# Editing a minibinder against a HAD family phosphatase

One arginine stands out on our target, a HAD family phosphatase from a Planctomycetota bacterium. It sits on a loop and forms salt bridges with three acidic side chains of our 87-residue starting binder.

Target sequence: MPTLHARQYRQGLRLVGGGSTAHEETRTLSAATPIRGILLDVMDTVSHDPFYDEMPRILGMSFSEMLRLKHPTAWLDFECGRLAEEDFLARFFADGRAFDHETFRRAVFDAYRWLDGMEDLVDALVARRIPLGWVSNYSLWSEEVDRRLGLTRRAPWIFLSWKEGFRKPDARVFQVIRARWGMAPSETLFVDDREANVQAAAAAGFQTHLFRGEADLARRVAAAGLSG

Starting binder: GELTKEQLEHLQKVRPYLLDFFEENGLNNLDKDLYFNVIQFMDQLARGIPEKEAIEWLKTQATPEEVELILKFYKYFKKKIKKEKKQ

Backbone model:
Amino acid sequence: MPTLHARQYRQGLRLVGGGSTAHEETRTLSAATPIRGILLDVMDTVSHDPFYDEMPRILGMSFSEMLRLKHPTAWLDFECGRLAEEDFLARFFADGRAFDHETFRRAVFDAYRWLDGMEDLVDALVARRIPLGWVSNYSLWSEEVDRRLGLTRRAPWIFLSWKEGFRKPDARVFQVIRARWGMAPSETLFVDDREANVQAAAAAGFQTHLFRGEADLARRVAAAGLSG
Amino acid sequence: GELTKEQLEHLQKVRPYLLDFFEENGLNNLDKDLYFNVIQFMDQLARGIPEKEAIEWLKTQATPEEVELILKFYKYFKKKIKKEKKQ
């Protein structure tokens, strides 16, 4: 049941946002430039994100209680490289209450894992020599995600918010991507689980896919002509 | 960023109302990106950034549906804070 909260958040947000299925149907019309490479979001696309279930459970509270007690901006500052890890952990709770930082950190790290089917999908794309890149809003802890999943053995980081100081869907993200990626946006499939990020990528000229699971992405990749 | 004491107290006050708003509207699953957008929007207003300017920034960070939701929360919050001042 831990992963149910993450899926419910995405499904609930999409239901609140309405109508996103029309975007998928539009992309199946035959006007699109062939895709030559894929940019992938990491948290809740490739890797499980422990923010919603594991973090509150480790702290002995509900997700709502954690949001109530946590510092309002420390996570965002950590995600954007404005706080060192020890300062982030010391400020995690707004009231400054103590908790076991080492146990917390280790338990968070132990929860990083490939989402179902995504390791096999990524490995198949790598075996076919399809260029891939990682584009993530994540903190220094992205290094541990990489260590546990082997991300950089498969593809380079193209964007990390903690290294740049800003995050998706800020337009500057796509300027950084253009400088590093080496392929035209129109030849690139940008994949993200957040609708706001997908819309920003589309505005920047990327072909896009709103991530809803491995099977749906695999169909999109096949439809893009990468399979053949 | 470093918050002033007053800014921190204000943002800490925003959170219980945000959680109540989600519960009252049947929105039981607040994701961290939506949360951050609310927090940053409210922080700009607390710093004295004009409402119109903060809303234009918000439109660069969120879908139209998310912006509408956050503005609905903002109206809710203003009403709640106004009620507290009358006590």

That arginine is the target's Arg194, and its partners are the binder's Asp31, Asp33 and Glu66. Elsewhere, the binder's first helix lies along the target from Ser64 to Pro72. All structures and outcomes here come from prediction, not from experiment. Each trial edits the best design so far, which we call the parent.

Trial 1. We begin with P16F, L19V and Y35F. In the binder's first helix, Pro16 grazes target Arg68, and Leu19 rests against target Ser64 and Arg68. In its second, Tyr35 meets target Leu67. Predicted binding is stronger, and this becomes the parent. Phe16 now lies against Arg68, the other two keep their partners, and binder Glu23 gains a salt bridge to Arg68. A better fit around that arginine may be responsible, though this trial cannot separate the edits.

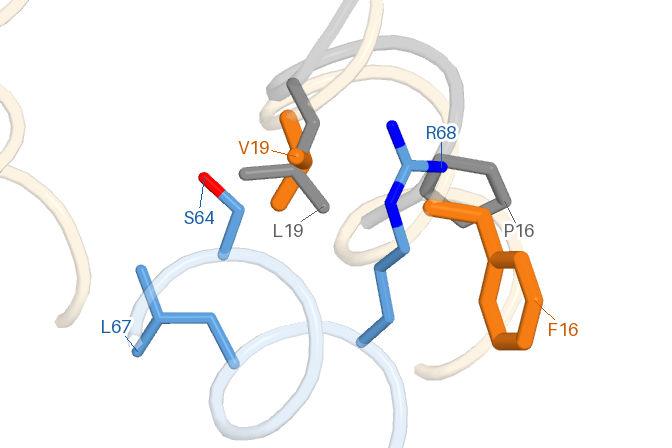
L19V and P16F beside target Ser64, Leu67 and Arg68, with old side chains gray, new ones orange and target residues blue. Only one of the repeated predictions is pictured each time, with dashes for its possible hydrogen bonds; the description keeps to bonds found in a majority of the models.

Trial 2. Next come two loop edits, L3T and D31Q. Binder Leu3 brushes target His71 and Thr73, while Asp31 touches target Tyr52 and pairs with Arg194. Predicted affinity is about the same, so the parent stays. Thr3 has no steady contact, but Gln31 hydrogen-bonds to Arg194, which may compensate for the lost salt bridge.

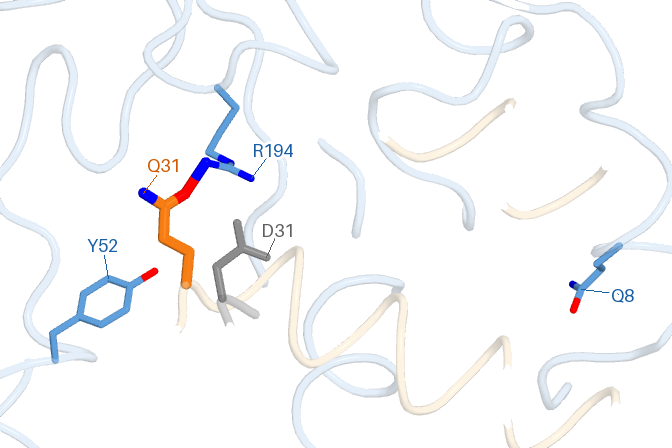
D31Q near target Tyr52 and Arg194.

Trial 3. V19L restores leucine where the binder's valine meets target Ser64 and Arg68. The edit is expected to hurt, and we keep valine. Leucine contacts target Leu67 and Arg68, while binder Phe35 loses Leu67, suggesting that the longer side chain disturbs neighbouring packing.

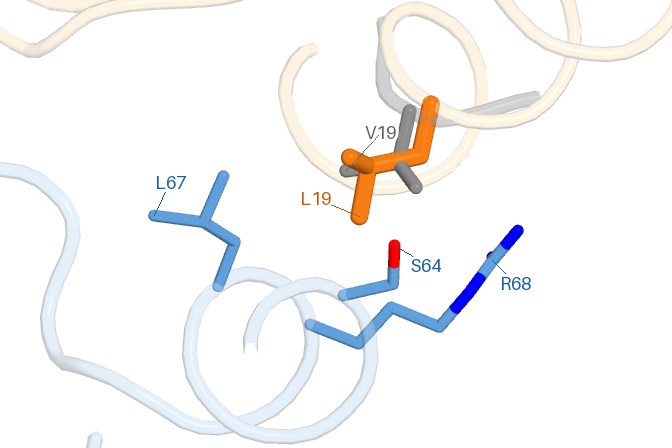
V19L beside target Ser64, Leu67 and Arg68.

Trial 4. V19A shortens that same valine against target Ser64 and Arg68. Predicted affinity decreases, and the parent stands. Alanine reaches only Arg68, so valine seems to fill this space better than either its smaller or its larger relative.

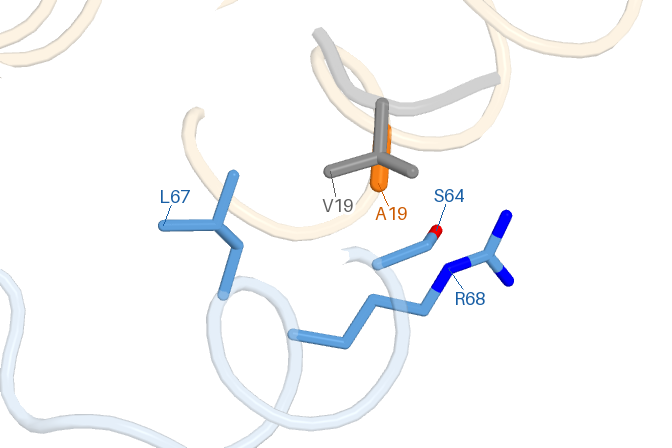
V19A beside target Ser64, Leu67 and Arg68.

Trial 5. N28T changes a binder loop residue with no steady target partner. Predicted binding is essentially unchanged, and the edit is not kept. Threonine finds no partner either, which probably explains why.

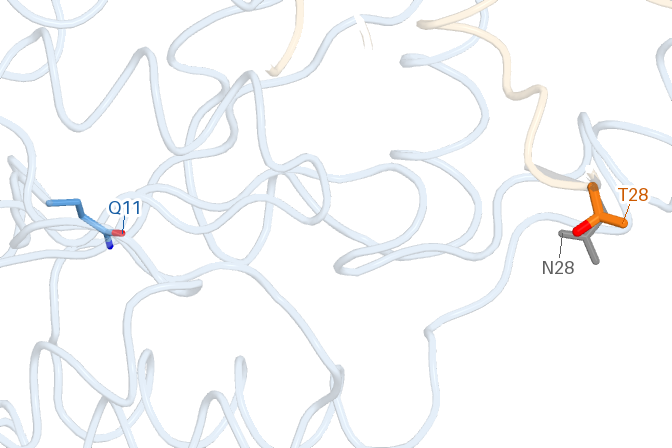
N28T with target Gln11.

Trial 6. Now we combine L3T, V19W and D31M. The old residues respectively skim target His71 and Thr73, lean on Ser64 and Arg68, and engage Tyr52 and Arg194. Predicted binding is far weaker, and all three are dropped. The binder cannot be placed reliably, so we have no contacts to read. Tryptophan's bulk and the loss of aspartate's charge are both plausible causes.

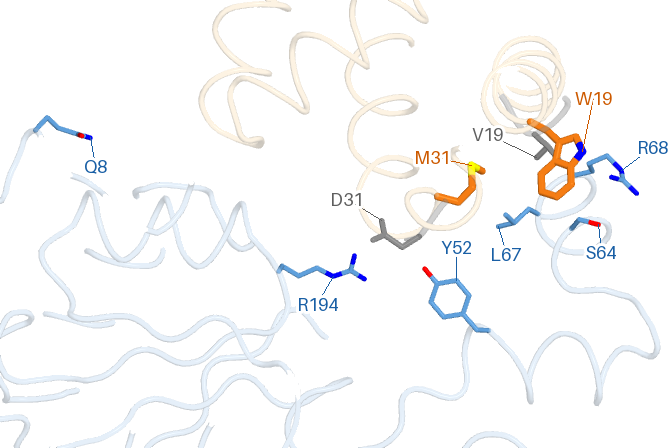
V19W and D31M with target Tyr52, Ser64, Leu67, Arg68 and Arg194.

Trial 7. L11T comes with N29D. Leu11, in the binder's first helix, sits against target Pro72, while its loop residue Asn29 has no stable contact. Predicted affinity decreases sharply, and the parent remains. No dependable pose emerges. A small polar threonine may forfeit hydrophobic packing on the proline ring, but the added charge could also matter.

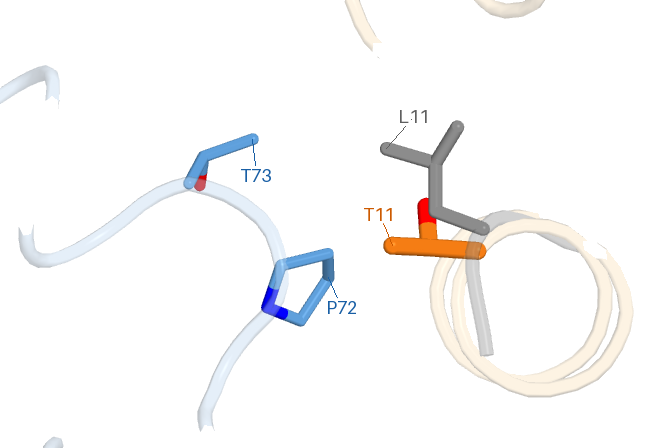
L11T, laid onto the parent's pose, near target Pro72 and Thr73.

Trial 8. Consider D20N and F36D. Binder Asp20 forms a salt bridge with target Arg68, and Phe36, in the second helix, lies against target Trp75 and Leu76. The pair is expected to help and is carried forward. Asn20 holds Arg68 by a hydrogen bond, and Asp36 gains a salt bridge to target Arg167, despite sitting near the like-charged target Glu79. That bridge may outweigh the lost aromatic packing, although neither edit is tested alone.

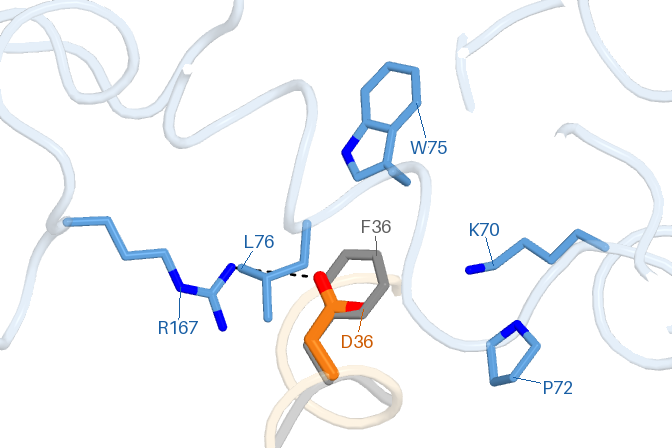
F36D among target Lys70, Pro72, Trp75, Leu76 and Arg167.

Trial 9. I49T alters a binder loop residue that makes no lasting target contact. Predicted affinity holds about level, and the parent stays. Threonine also lacks a partner, so polarity here seems to matter little.

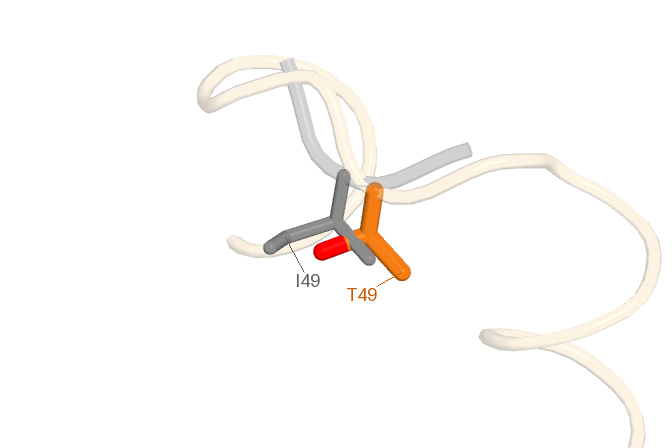
I49T, with no target residue close enough to draw.

Trial 10. Here we have L3F, D31F and E66K. Binder Leu3 grazes target His71 and Thr73, Asp31 engages target Tyr52 and Arg194, and Glu66, in the fourth helix, just reaches target Ala196. The set is expected to hurt greatly and is discarded. Without a trustworthy pose, we can only infer that removing two acids and adding a lysine suits the Arg194 region poorly.

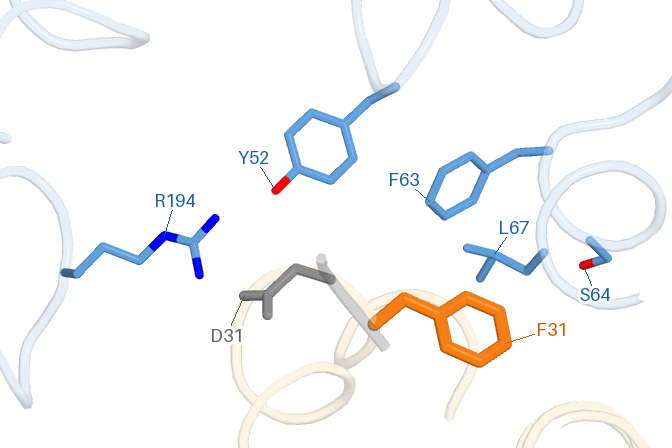
D31F with target Tyr52, Phe63, Ser64, Leu67 and Arg194.

Trial 11. N28T returns on the current parent, where the binder's Asn28 still has no steady contact. Predicted binding hardly moves, and asparagine stays. Threonine again appears to sit outside the interface.

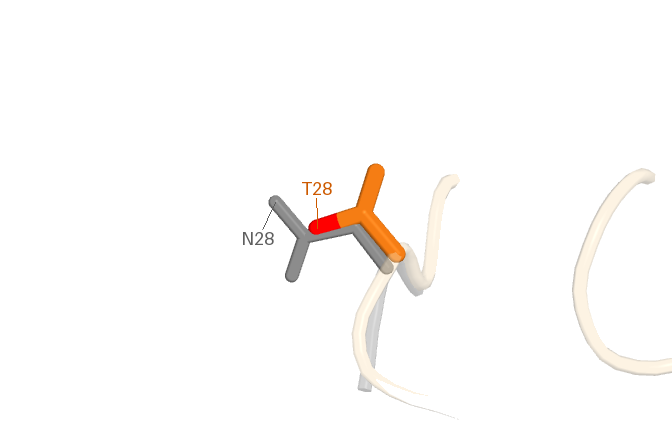
N28T, with no target residue within drawing range.

Trial 12. R15A trims an arginine in the binder's first helix that lies along target Leu67, Arg68 and Leu69 and hydrogen-bonds to the backbone of Arg68, Leu69 and Lys70. Predicted affinity increases, giving us a new parent. Alanine only brushes Leu67, but binder Phe16, Val19 and Asp36 gain packing against target Arg68, Ser64 and Arg167, respectively. Perhaps removing a bulky positive group beside Arg68 lets the binder settle more snugly.

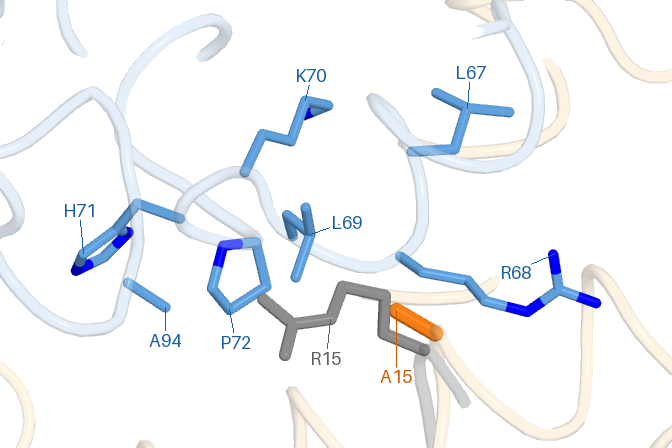
R15A beside target Leu67 through Pro72 and Ala94.

Trial 13. L3V, E23Q and P64I arrive together. Binder Glu23, in the first helix, pairs with target Arg68. Leu3 lightly touches target His71 and Thr73, as Pro64 does target Gln199. Predicted binding is much the same, and none is kept. Val3 skims Thr73, Ile64 has no steady partner, and Gln23 hydrogen-bonds to Arg68, apparently an adequate substitute for the salt bridge.

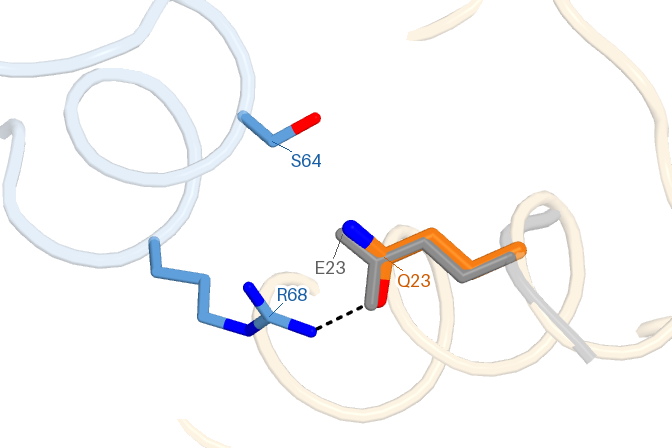
E23Q near target Ser64 and Arg68.

Trial 14. E23D shortens the same partner of target Arg68, while T60L replaces a third-helix threonine that grazes target Pro169. We see no real change in predicted affinity and retain the parent. Asp23 keeps the salt bridge and Leu60 remains marginal, which probably accounts for the tie.

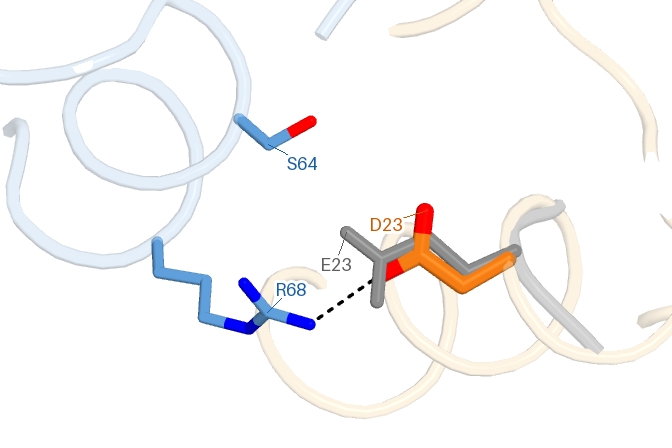
E23D near target Ser64 and Arg68.

Trial 15. Take V19L, N20I and Q61N. Binder Val19 nestles against target Ser64, Leu67 and Arg68, Asn20 hydrogen-bonds to that arginine, and Gln61 skims target Pro169 and Ala196. Predicted binding is weaker, so the parent stands. Leu19 keeps valine's partners and Asn61 rests on Pro169, but Arg68 loses its contacts with binder positions 16, 20 and 23. That loss is a likely cause, and leucine has already fared poorly alone.

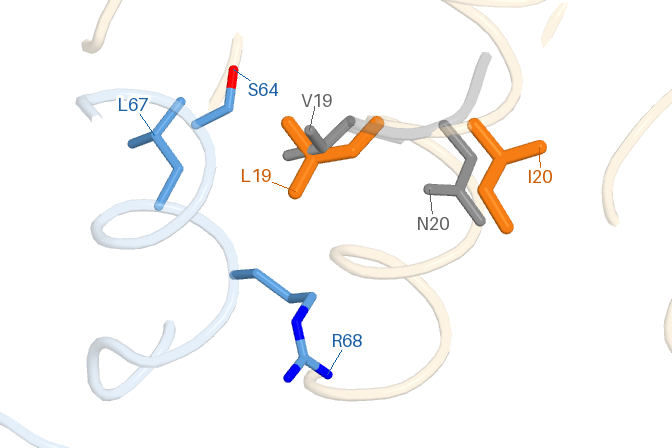
V19L and N20I beside target Ser64, Leu67 and Arg68.

Trial 16. F16I and E66P replace the binder's ring against target Arg68 and a glutamate that, in this parent, pairs with target Arg194. Predicted affinity is roughly unchanged, and neither is adopted. Ile16 still lies against Arg68, while Pro66 has no steady contact, suggesting that this salt bridge is dispensable.

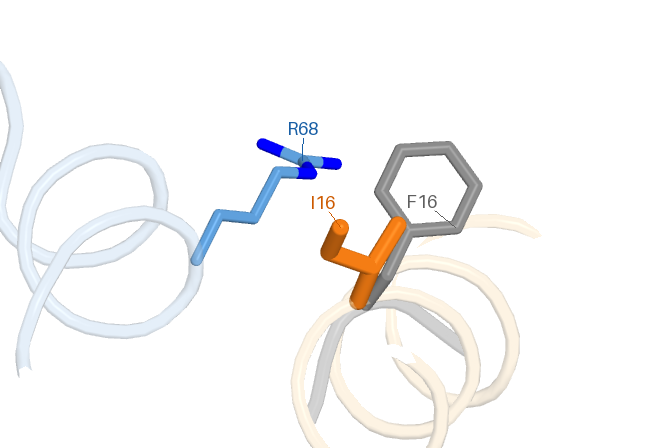
F16I beside target Arg68.

Trial 17. E23P and D31S replace two binder acids, one paired with target Arg68, the other engaging target Arg194 and Tyr52. Predicted affinity decreases steeply, and both are dropped. Pro23 loses Arg68, and Ser31 scarcely reaches aspartate's partners. Unlike the earlier glutamines, neither supplies a replacement hydrogen bond, which may explain the drop. Proline could also distort the first helix.

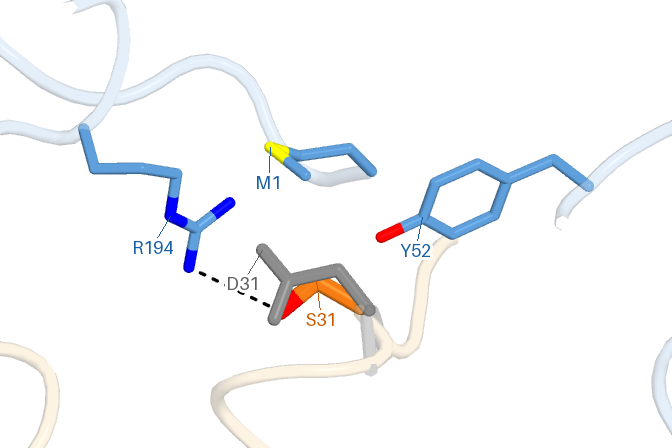
D31S near target Tyr52 and Arg194.

Trial 18. We combine L11F, F35E and D36Q. Binder Leu11 touches target Pro72, Phe35 lies against target Leu67, Lys70 and Pro72, and Asp36 pairs with target Arg167. These edits are expected to hurt, and the parent stays. Phe11 keeps Pro72, Glu35 pairs with Lys70, and Gln36 touches target Leu76 and hydrogen-bonds to Pro72's backbone. Those gains probably fail to repay the lost ring packing and Arg167 bridge, especially as binder Ile39 also loses Pro72.

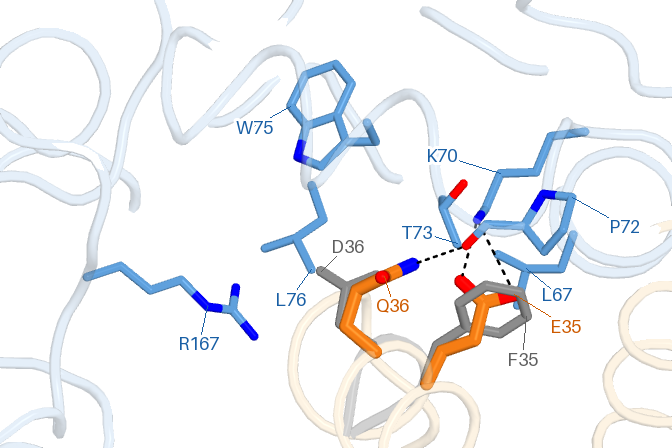
D36Q and F35E among target Leu67, Lys70, Pro72, Leu76 and Arg167.

The best design is therefore that of trial 12, carrying R15A, P16F, L19V, D20N, Y35F and F36D. Its predicted binding is far stronger than the starting binder's, and its interface is modelled with confidence.

Final binder: GELTKEQLEHLQKVAFYLVNFFEENGLNNLDKDLFDNVIQFMDQLARGIPEKEAIEWLKTQATPEEVELILKFYKYFKKKIKKEKKQ

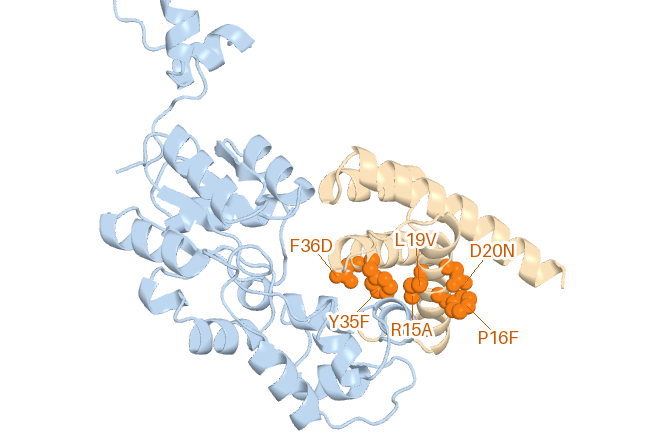
The final complex, with the target pale blue, the binder pale orange and side chains that differ from the start as orange spheres.

So what does this target want? Along its stretch from Ser64 to Pro72, the predictions favor well-fitted nonpolar side chains on the binder: Leu11, Phe35, phenylalanine or isoleucine at 16 and, on the evidence of single edits, valine at 19 and alanine rather than arginine at 15. They also favor polar partners for target Arg68 at binder positions 20 and 23.

Facing target Arg167 and Arg194, the favored binder offers Asp31, Asp33 and Asp36, with glutamine tolerated at 31, while its Lys32 pairs with target Asp49. Positions 32 and 33 are never edited, so their case rests on contacts alone.

The predictions argue against leucine or alanine at binder position 19. Less certainly, because the edits come in groups, they discourage tryptophan there, polar residues at 11 and 35, isoleucine at 20, proline at 23, and anything at 31 that cannot offer target Arg194 a salt bridge or hydrogen bond.